Side-chain swaps in a nanobody designed against human FCGBP

The target sequence, from human IgGFc-binding protein (FCGBP): AECQAWGDPHYVTLDGHRFNFQGTCEYLLSAPCHGPPLGAENFTVTVANEHRGSQAVSYTRSVTLQIYNHSLTLSARWPRKLQVDGVFVTLPFQLDSLLHAHLSGADVVVTTTSGLSLAFDGDSFVRLRVPAAYAGSLCGLCGNYNQDPADDLKAVGGKPAGWQVGGAQGCGECVSKPCPSPCT

The starting nanobody: QVQLVESGGALVQPGGSLRLSCAASGFTFSDYYMRWYRQAPGKEREWVAQIMSSGDYTKYEDSVKGRFTISRDDARNTVYLQMNSLKPEDTAVYYCAKDEWYTGEDYWGQGTQVTVSS

In silico complex, binder last:
Amino acid sequence: AECQAWGDPHYVTLDGHRFNFQGTCEYLLSAPCHGPPLGAENFTVTVANEHRGSQAVSYTRSVTLQIYNHSLTLSARWPRKLQVDGVFVTLPFQLDSLLHAHLSGADVVVTTTSGLSLAFDGDSFVRLRVPAAYAGSLCGLCGNYNQDPADDLKAVGGKPAGWQVGGAQGCGECVSKPCPSPCT
Amino acid sequence: QVQLVESGGALVQPGGSLRLSCAASGFTFSDYYMRWYRQAPGKEREWVAQIMSSGDYTKYEDSVKGRFTISRDDARNTVYLQMNSLKPEDTAVYYCAKDEWYTGEDYWGQGTQVTVSS
Repeated sequence: AECQAWGDPHYVTLDGHRFNFQGTCEYLLSAPCHGPPLGAENFTVTVANEHRGSQAVSYTRSVTLQIYNHSLTLSARWPRKLQVDGVFVTLPFQLDSLLHAHLSGADVVVTTTSGLSLAFDGDSFVRLRVPAAYAGSLCGLCGNYNQDPADDLKAVGGKPAGWQVGGAQGCGECVSKPCPSPCT
Repeated sequence: QVQLVESGGALVQPGGSLRLSCAASGFTFSDYYMRWYRQAPGKEREWVAQIMSSGDYTKYEDSVKGRFTISRDDARNTVYLQMNSLKPEDTAVYYCAKDEWYTGEDYWGQGTQVTVSS
């Protein structure tokens, strides 16, 4: 299944739940919150959001995948580039037999041997693909991956800001009220 | 098996317009992001534009932004590239592509030639 965040931003969860959320903090996009299923790789995906001129909407500035004790970051500040543990690497990039990163169109795409993969277009569009092995084990903005879109924000009382894991000034703006979306 | 067939390329004068088409088969077209690339003589293939599976999000390479428009028609399994205000530097073979998560075979057609000259 695929989770998406695009525009200012629109979200579609792993279960197909659609919502808009204009927070400007760091948020958990997806992780196995009670540990991964047996034999599956542990991971954490977080996003950091920002305003870009308008205070009414936000955009995904960067996405970070933590896996295999490494941190892989894609960012709108450096499109078509990848940092591994804070250091730029040459694309295409290979980490042993564990993961591969390459360019596809505007996107930097990270794929793993488990089938977990992440793409960011260098602007605001994040795609996360998660194998069926993780079904029912996930939390974050991408939902719990149980094929029920209605319960994807239940753990945070219907409020996406509950998935905040970091951030500073301007965090949580528009949390209690919908913001207009220029995409619509 | 995936097939992508580009058409609509032609010789046009600077400032002219063309619409390219890409007919797709062999996969569930509405599930996939689609992209246009181009390759000018002596240069590497470069990304031009892409469109989300829903059509709700498009992105363009800076040199074509404001002049080119990517669109899709899921009923006809077709992606389009409307090219306006064409310049000689737009001269290239244009290819459409299916969403590339693989590090293997690209799903490309043979392309369609666009030539912009007086």

The site is a face of beta strands and their connecting loops. The nanobody's CDR3 lays Trp101 across target Val109, Ser117, Leu118, Ala119, Arg127 and Arg129. Binder Arg35 forms a salt bridge with target Asp107, and binder Asp99 forms another with target Arg127. The binder's Tyr33, Met52 and Tyr57 gather around target Phe125, while its framework residues Tyr37 and Trp47 meet the target loop at Gly105 and Ala106.

Numbering runs sequentially along each chain, without an antibody scheme. All structures and binding effects here are computed, and none has been measured. Each candidate is made from, and compared with, the best design so far, called the parent.

The first candidate, T103E in CDR3, is predicted to impair binding. The threonine rests against target His102, whereas the glutamate finds no lasting partner. Binder Tyr102 gains contact with target Arg129, but binder Arg35 loses its hydrogen bond to target Ser104, and the losses seem to outweigh the gain.

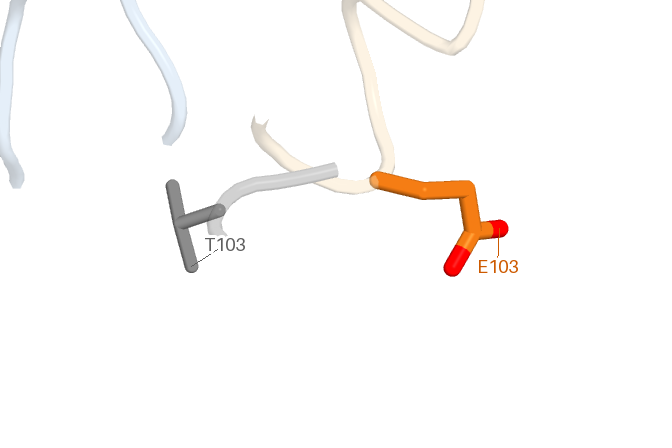
T103E with the old binder laid onto the new pose, old side chain gray and new orange; target residues, blue in other close-ups, are too distant to be drawn. Each close-up shows one of several predicted models, with close polar atoms joined by dashes; the text counts only contacts that most of the models share.

Pairing T103E with S53D in CDR2 is expected to be neutral, so the starting design remains the parent. The same contacts come and go as before, but binder Lys59 now also meets target Asp123, and the backbone of binder Gly104 hydrogen-bonds to target His102. Residue 53 has no stable contact in either form, so any compensation from the aspartate is presumably indirect.

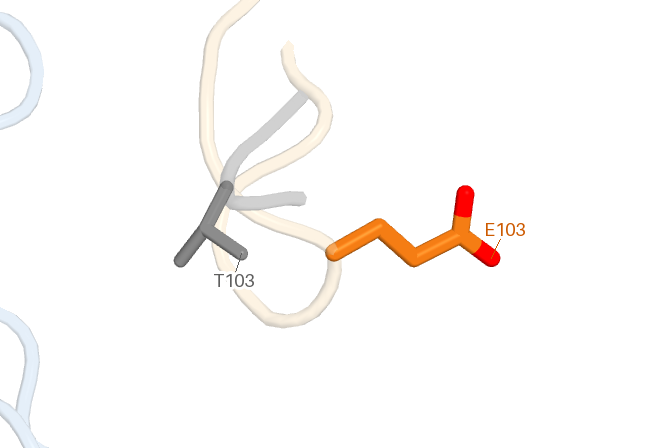
T103E with the old binder laid onto the new pose and no target residue near enough to draw.

Q50T in CDR2 with D99E in CDR3 is predicted to improve binding, and this candidate becomes the parent. Thr50 gives up the glutamine's hydrogen bonds to target Asp107 and the Ala106 backbone, and binder Met52 leaves target Trp6. Glu99 keeps the salt bridge to target Arg127, though it sits near the like charge of target Asp107. Its extra methylene may allow better bridge geometry, but the contacts do not explain the gain, and neither swap is tested alone.

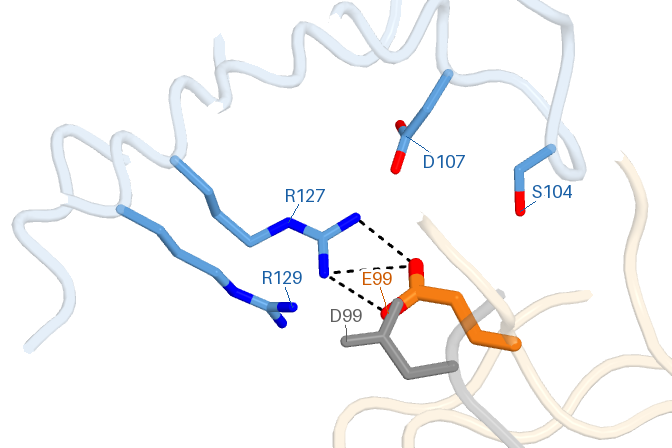
D99E with target Ser104, Asp107, Arg127 and Arg129.

Y57K in CDR2, with E99T and E105K in CDR3, is expected to hurt badly. The nanobody can no longer be placed reliably. In the parent, Tyr57 hydrogen-bonds to target Asp121 and lies against Phe125, Glu99 pairs with target Arg127, and Glu105 grazes target His102. Removing two acids and adding two lysines plausibly suits an arginine-bearing surface poorly.

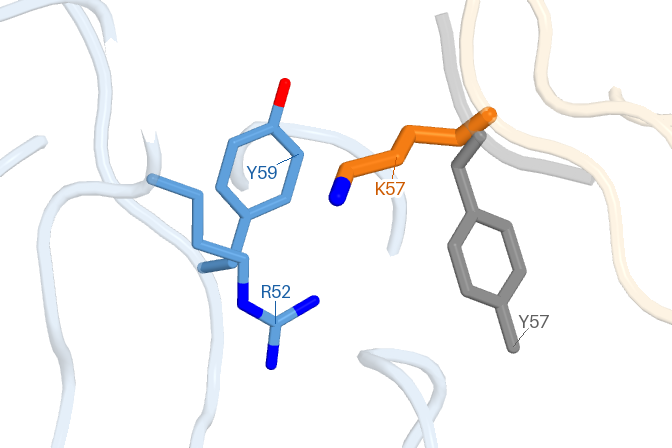
Y57K with the old binder laid onto the new pose, showing target Arg52 and Tyr59.

Combining Y33H in CDR1 with W101S, G104T and D106N in CDR3 is predicted to be severely damaging. No convincing binding mode emerges, leaving only the old contacts to read. Serine cannot cover the strand surface that Trp101 does. The swaps also alter binder Tyr33, which leans on target Phe125 and Arg127, and binder Asp106, which hydrogen-bonds to target Ser104, so the blame cannot be assigned to one position.

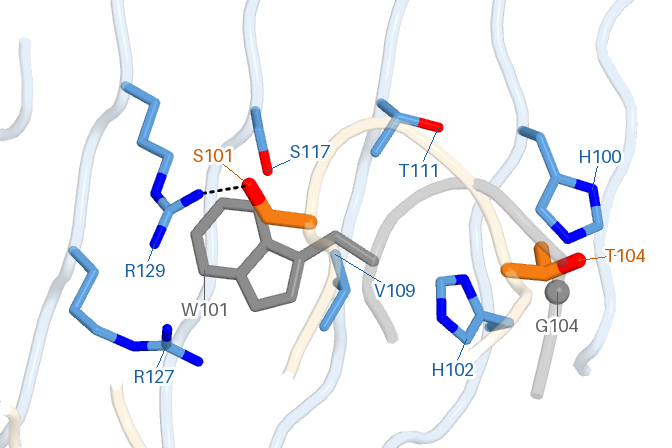
W101S and G104T with target His100, His102, Val109, Thr111, Ser117, Arg127 and Arg129.

T50S and S53D in CDR2, together with T103E and Y107H in CDR3, are expected to help, and all four pass into the new parent. Ser50 just brushes target Gly105, and the other three positions have no persistent contact before or after. Direct contacts do not account for the improvement. T103E, unfavorable alone in the starting design, is evidently acceptable here, perhaps because Thr103 has already lost its contact with target His102.

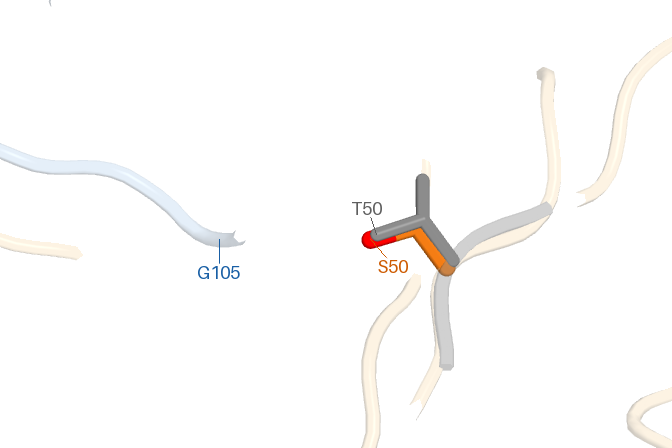
T50S beside target Gly105.

The CDR2 swaps S50F, M52N and D53P are predicted to impair binding. Phe50 reaches target Phe125 and Arg127, and binder Tyr33 gains hydrogen bonds to target Glu2 and Gln4, while Asn52 and Pro53 engage nothing steadily. In CDR3, however, the Glu100 backbone loses its hydrogen bond to target His102, and binder Asp106 no longer nestles against target Ser104. The added bulk may shift the nanobody's seating, or the proline may strain its loop.

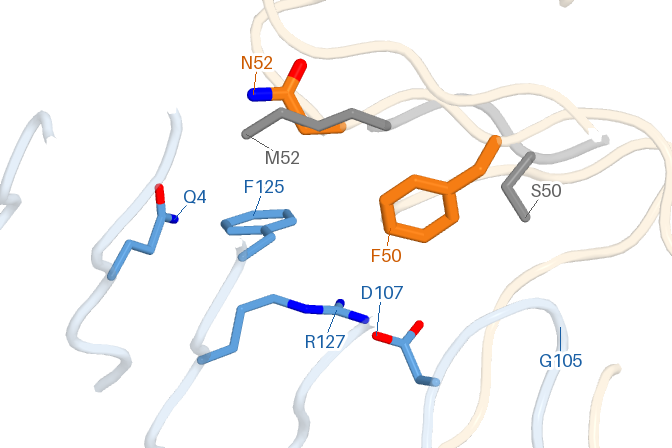
S50F and M52N with target Gln4, Gly105, Asp107, Phe125 and Arg127.

M52Y with D56E, both in CDR2, is expected to hurt slightly. Where the methionine only skims target Gln4, the tyrosine hydrogen-bonds to target Asp107 and presses against Phe125 and Arg127. Residue 56 stays in marginal contact with target Trp6. Binder Glu99 loses the salt bridge it makes to target Arg129 in the parent, which may cancel what the new ring offers.

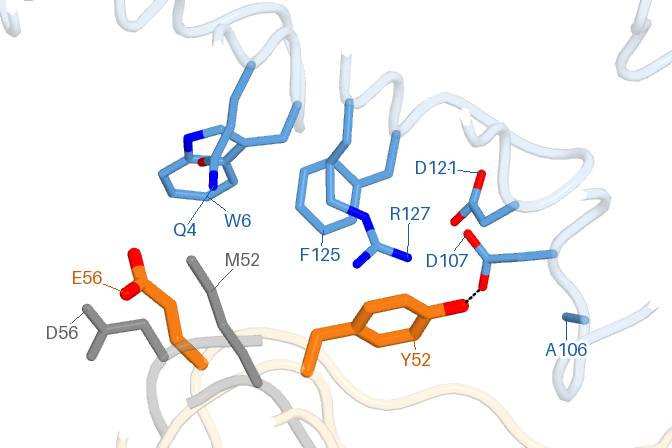
M52Y and D56E with target Gln4, Trp6, Ala106, Asp107, Asp121, Phe125 and Arg127.

With S50V and D56E, binding is predicted to be greatly impaired. Glu56 now lies against target Trp6 and forms a salt bridge with target Arg18, while Val50 loses the serine's light touch on target Gly105. As in the Phe50 candidate, CDR3 gives up a backbone hydrogen bond to target His102 and packing against Ser104. The gain at CDR2 may come at CDR3's expense, though these changes hardly explain so large a drop.

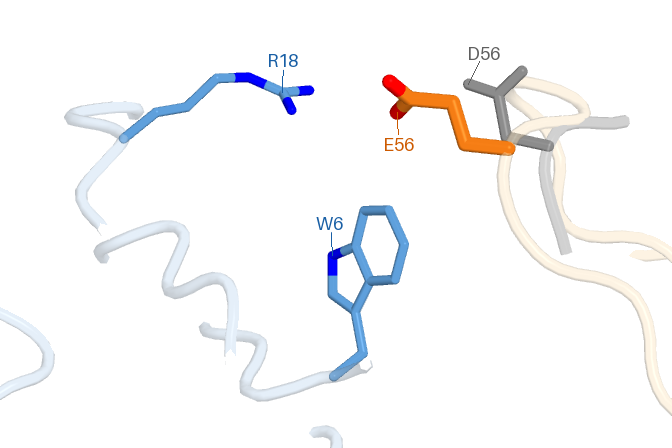
D56E with target Trp6 and Arg18.

D56E alongside E105T is predicted to be very damaging. Glu56 again reaches target Trp6 and Arg18, binder Tyr33, Met52 and Tyr57 add contacts, and Thr105 loses the glutamate's faint contact with target His102. Meanwhile binder Arg35 stops packing against target Ser104 and Gly105, and framework Tyr37 loses its hydrogen bond to that glycine's backbone. Both candidates that bridge to Arg18 thus loosen contacts around target Ser104, suggesting that this region matters more than the new charge pair.

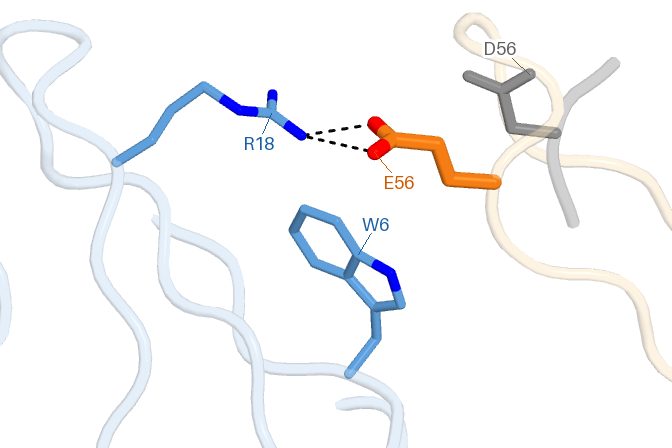
D56E shown beside target Trp6 and Arg18.

R35L, D56W, Y57V and W101Y, spread over all three CDRs, are expected to hurt severely. The model settles on no trustworthy placement. Leucine can reproduce neither Arg35's salt bridge to target Asp107 nor its hydrogen bonds to the side chain and backbone of target Ser104. Valine lacks the hydroxyl that Tyr57 offers target Asp121, and tyrosine has a smaller ring than Trp101. Any of these, or the bulk added at 56, could contribute.

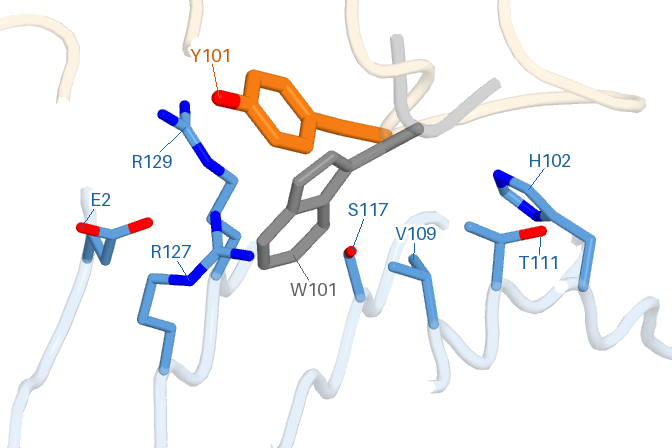
W101Y with target Glu2, His102, Val109, Thr111, Ser117, Arg127 and Arg129.

A candidate carrying Y32E, S50T, D53S, D56E and E105Y is predicted to be slightly advantageous and becomes the parent. Glu56 makes fuller contact with target Trp6 than the shorter aspartate, this time without bridging to Arg18. Glu32 in CDR1, Thr50 and Ser53 have no stable partners, and Tyr105 grazes target His102 as the glutamate does. The CDR3 contacts lost in the Phe50 and Val50 candidates are lost here too, so that loss alone cannot explain those results.

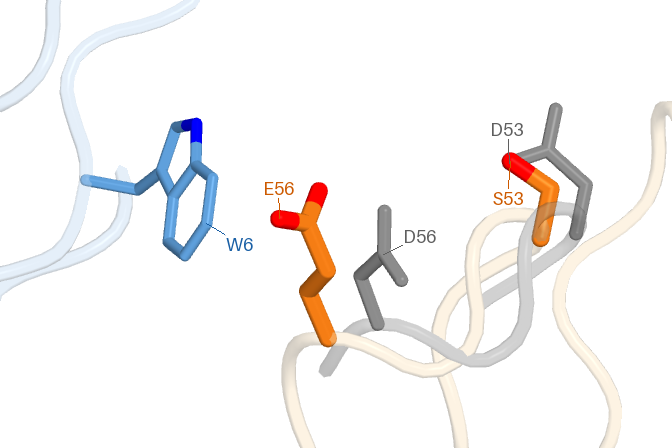
D56E and D53S with target Trp6.

R35Q, K59Y and Y102V, one in each CDR, are predicted to impair binding sharply. The nanobody's position becomes uncertain. Glutamine can hydrogen-bond but has no charge to offer target Asp107. The parent's Lys59 also rests on target Ala106 and Asp121, and its Tyr102 on target Thr111. Removing two positive side chains from beside target aspartates is a plausible cause.

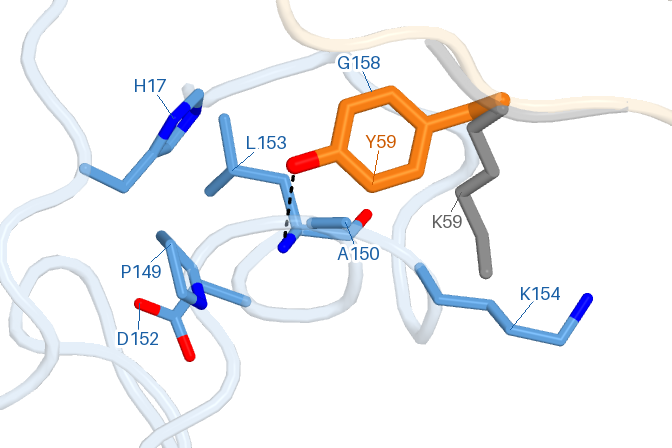
K59Y with the old binder laid onto the new pose, showing target His17, Pro149, Ala150, Asp152, Leu153, Lys154 and Gly158.

Y33F with Y105E is predicted to be tolerated, with no clear gain, and the parent stays. Phe33 sits on target Phe125 and Arg127 just as the tyrosine does, suggesting that the ring matters more than the hydroxyl. Binder residue 105 remains at the fringe of target His102. CDR3 recovers its backbone hydrogen bond to that histidine and its packing against target Ser104, without evident net benefit.

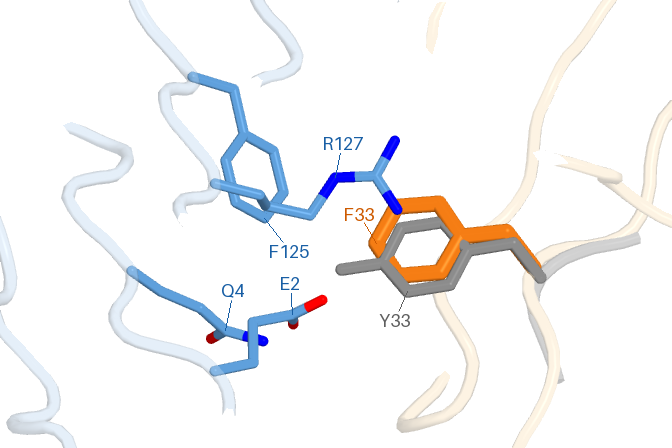
Y33F with target Glu2, Gln4, Phe125 and Arg127.

K59V with W101S is expected to hurt greatly, and no dependable complex results. Valine lacks the lysine's reach and charge beside target Ala106 and Asp121, and serine removes the broad indole spanning the target strands. Trp101 is the likelier cause, given how much surface it covers, but the two swaps are not separated.

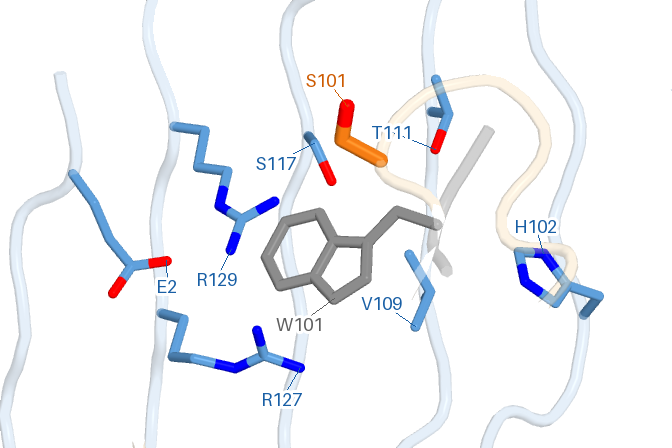
W101S with target Glu2, His102, Val109, Thr111, Ser117, Arg127 and Arg129.

The best design overall is the twelfth candidate, which is predicted to bind far better than the starting nanobody. It differs from the start by Y32E, Q50T, D56E, D99E, T103E, E105Y and Y107H.

Its sequence: QVQLVESGGALVQPGGSLRLSCAASGFTFSDEYMRWYRQAPGKEREWVATIMSSGEYTKYEDSVKGRFTISRDDARNTVYLQMNSLKPEDTAVYYCAKEEWYEGYDHWGQGTQVTVSS

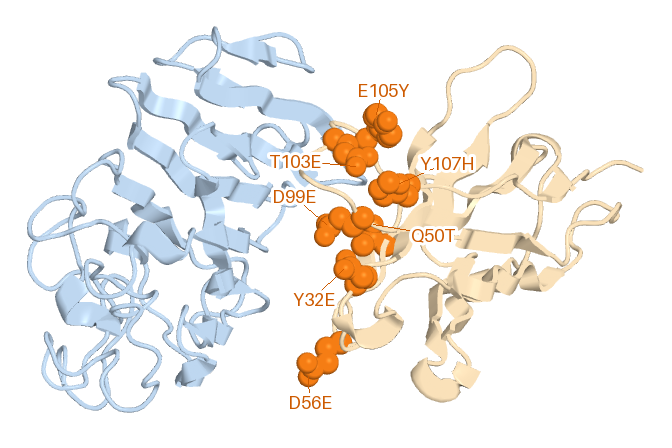
The whole final complex, target pale blue and binder pale orange, with side chains that differ from the start as orange spheres.

Against this target, the predictions favor a binder with tryptophan at 101 covering the strands, arginine at 35 engaging target Ser104 and Asp107, and an acid at 99, glutamate in the best design, facing target Arg127 and Arg129. They favor a tyrosine or phenylalanine ring at 33 on target Phe125, with Tyr57 and Lys59 beside target Asp121. Binder Tyr37, Trp47 and Asp106 complete the hold on the target stretch from Ser104 to Ala106. The improved designs carry a small polar residue, serine or threonine, at 50, while the value of glutamate at 56 depends on the swaps that accompany it.

The predictions disfavor shrinking binder Trp101, replacing Tyr57, or removing the charges at 35, 59 and 99, although each of these was tried only with other swaps. They also caution against collecting extra CDR2 contacts, whether through added rings or a bridge to target Arg18, when established contacts elsewhere loosen in exchange.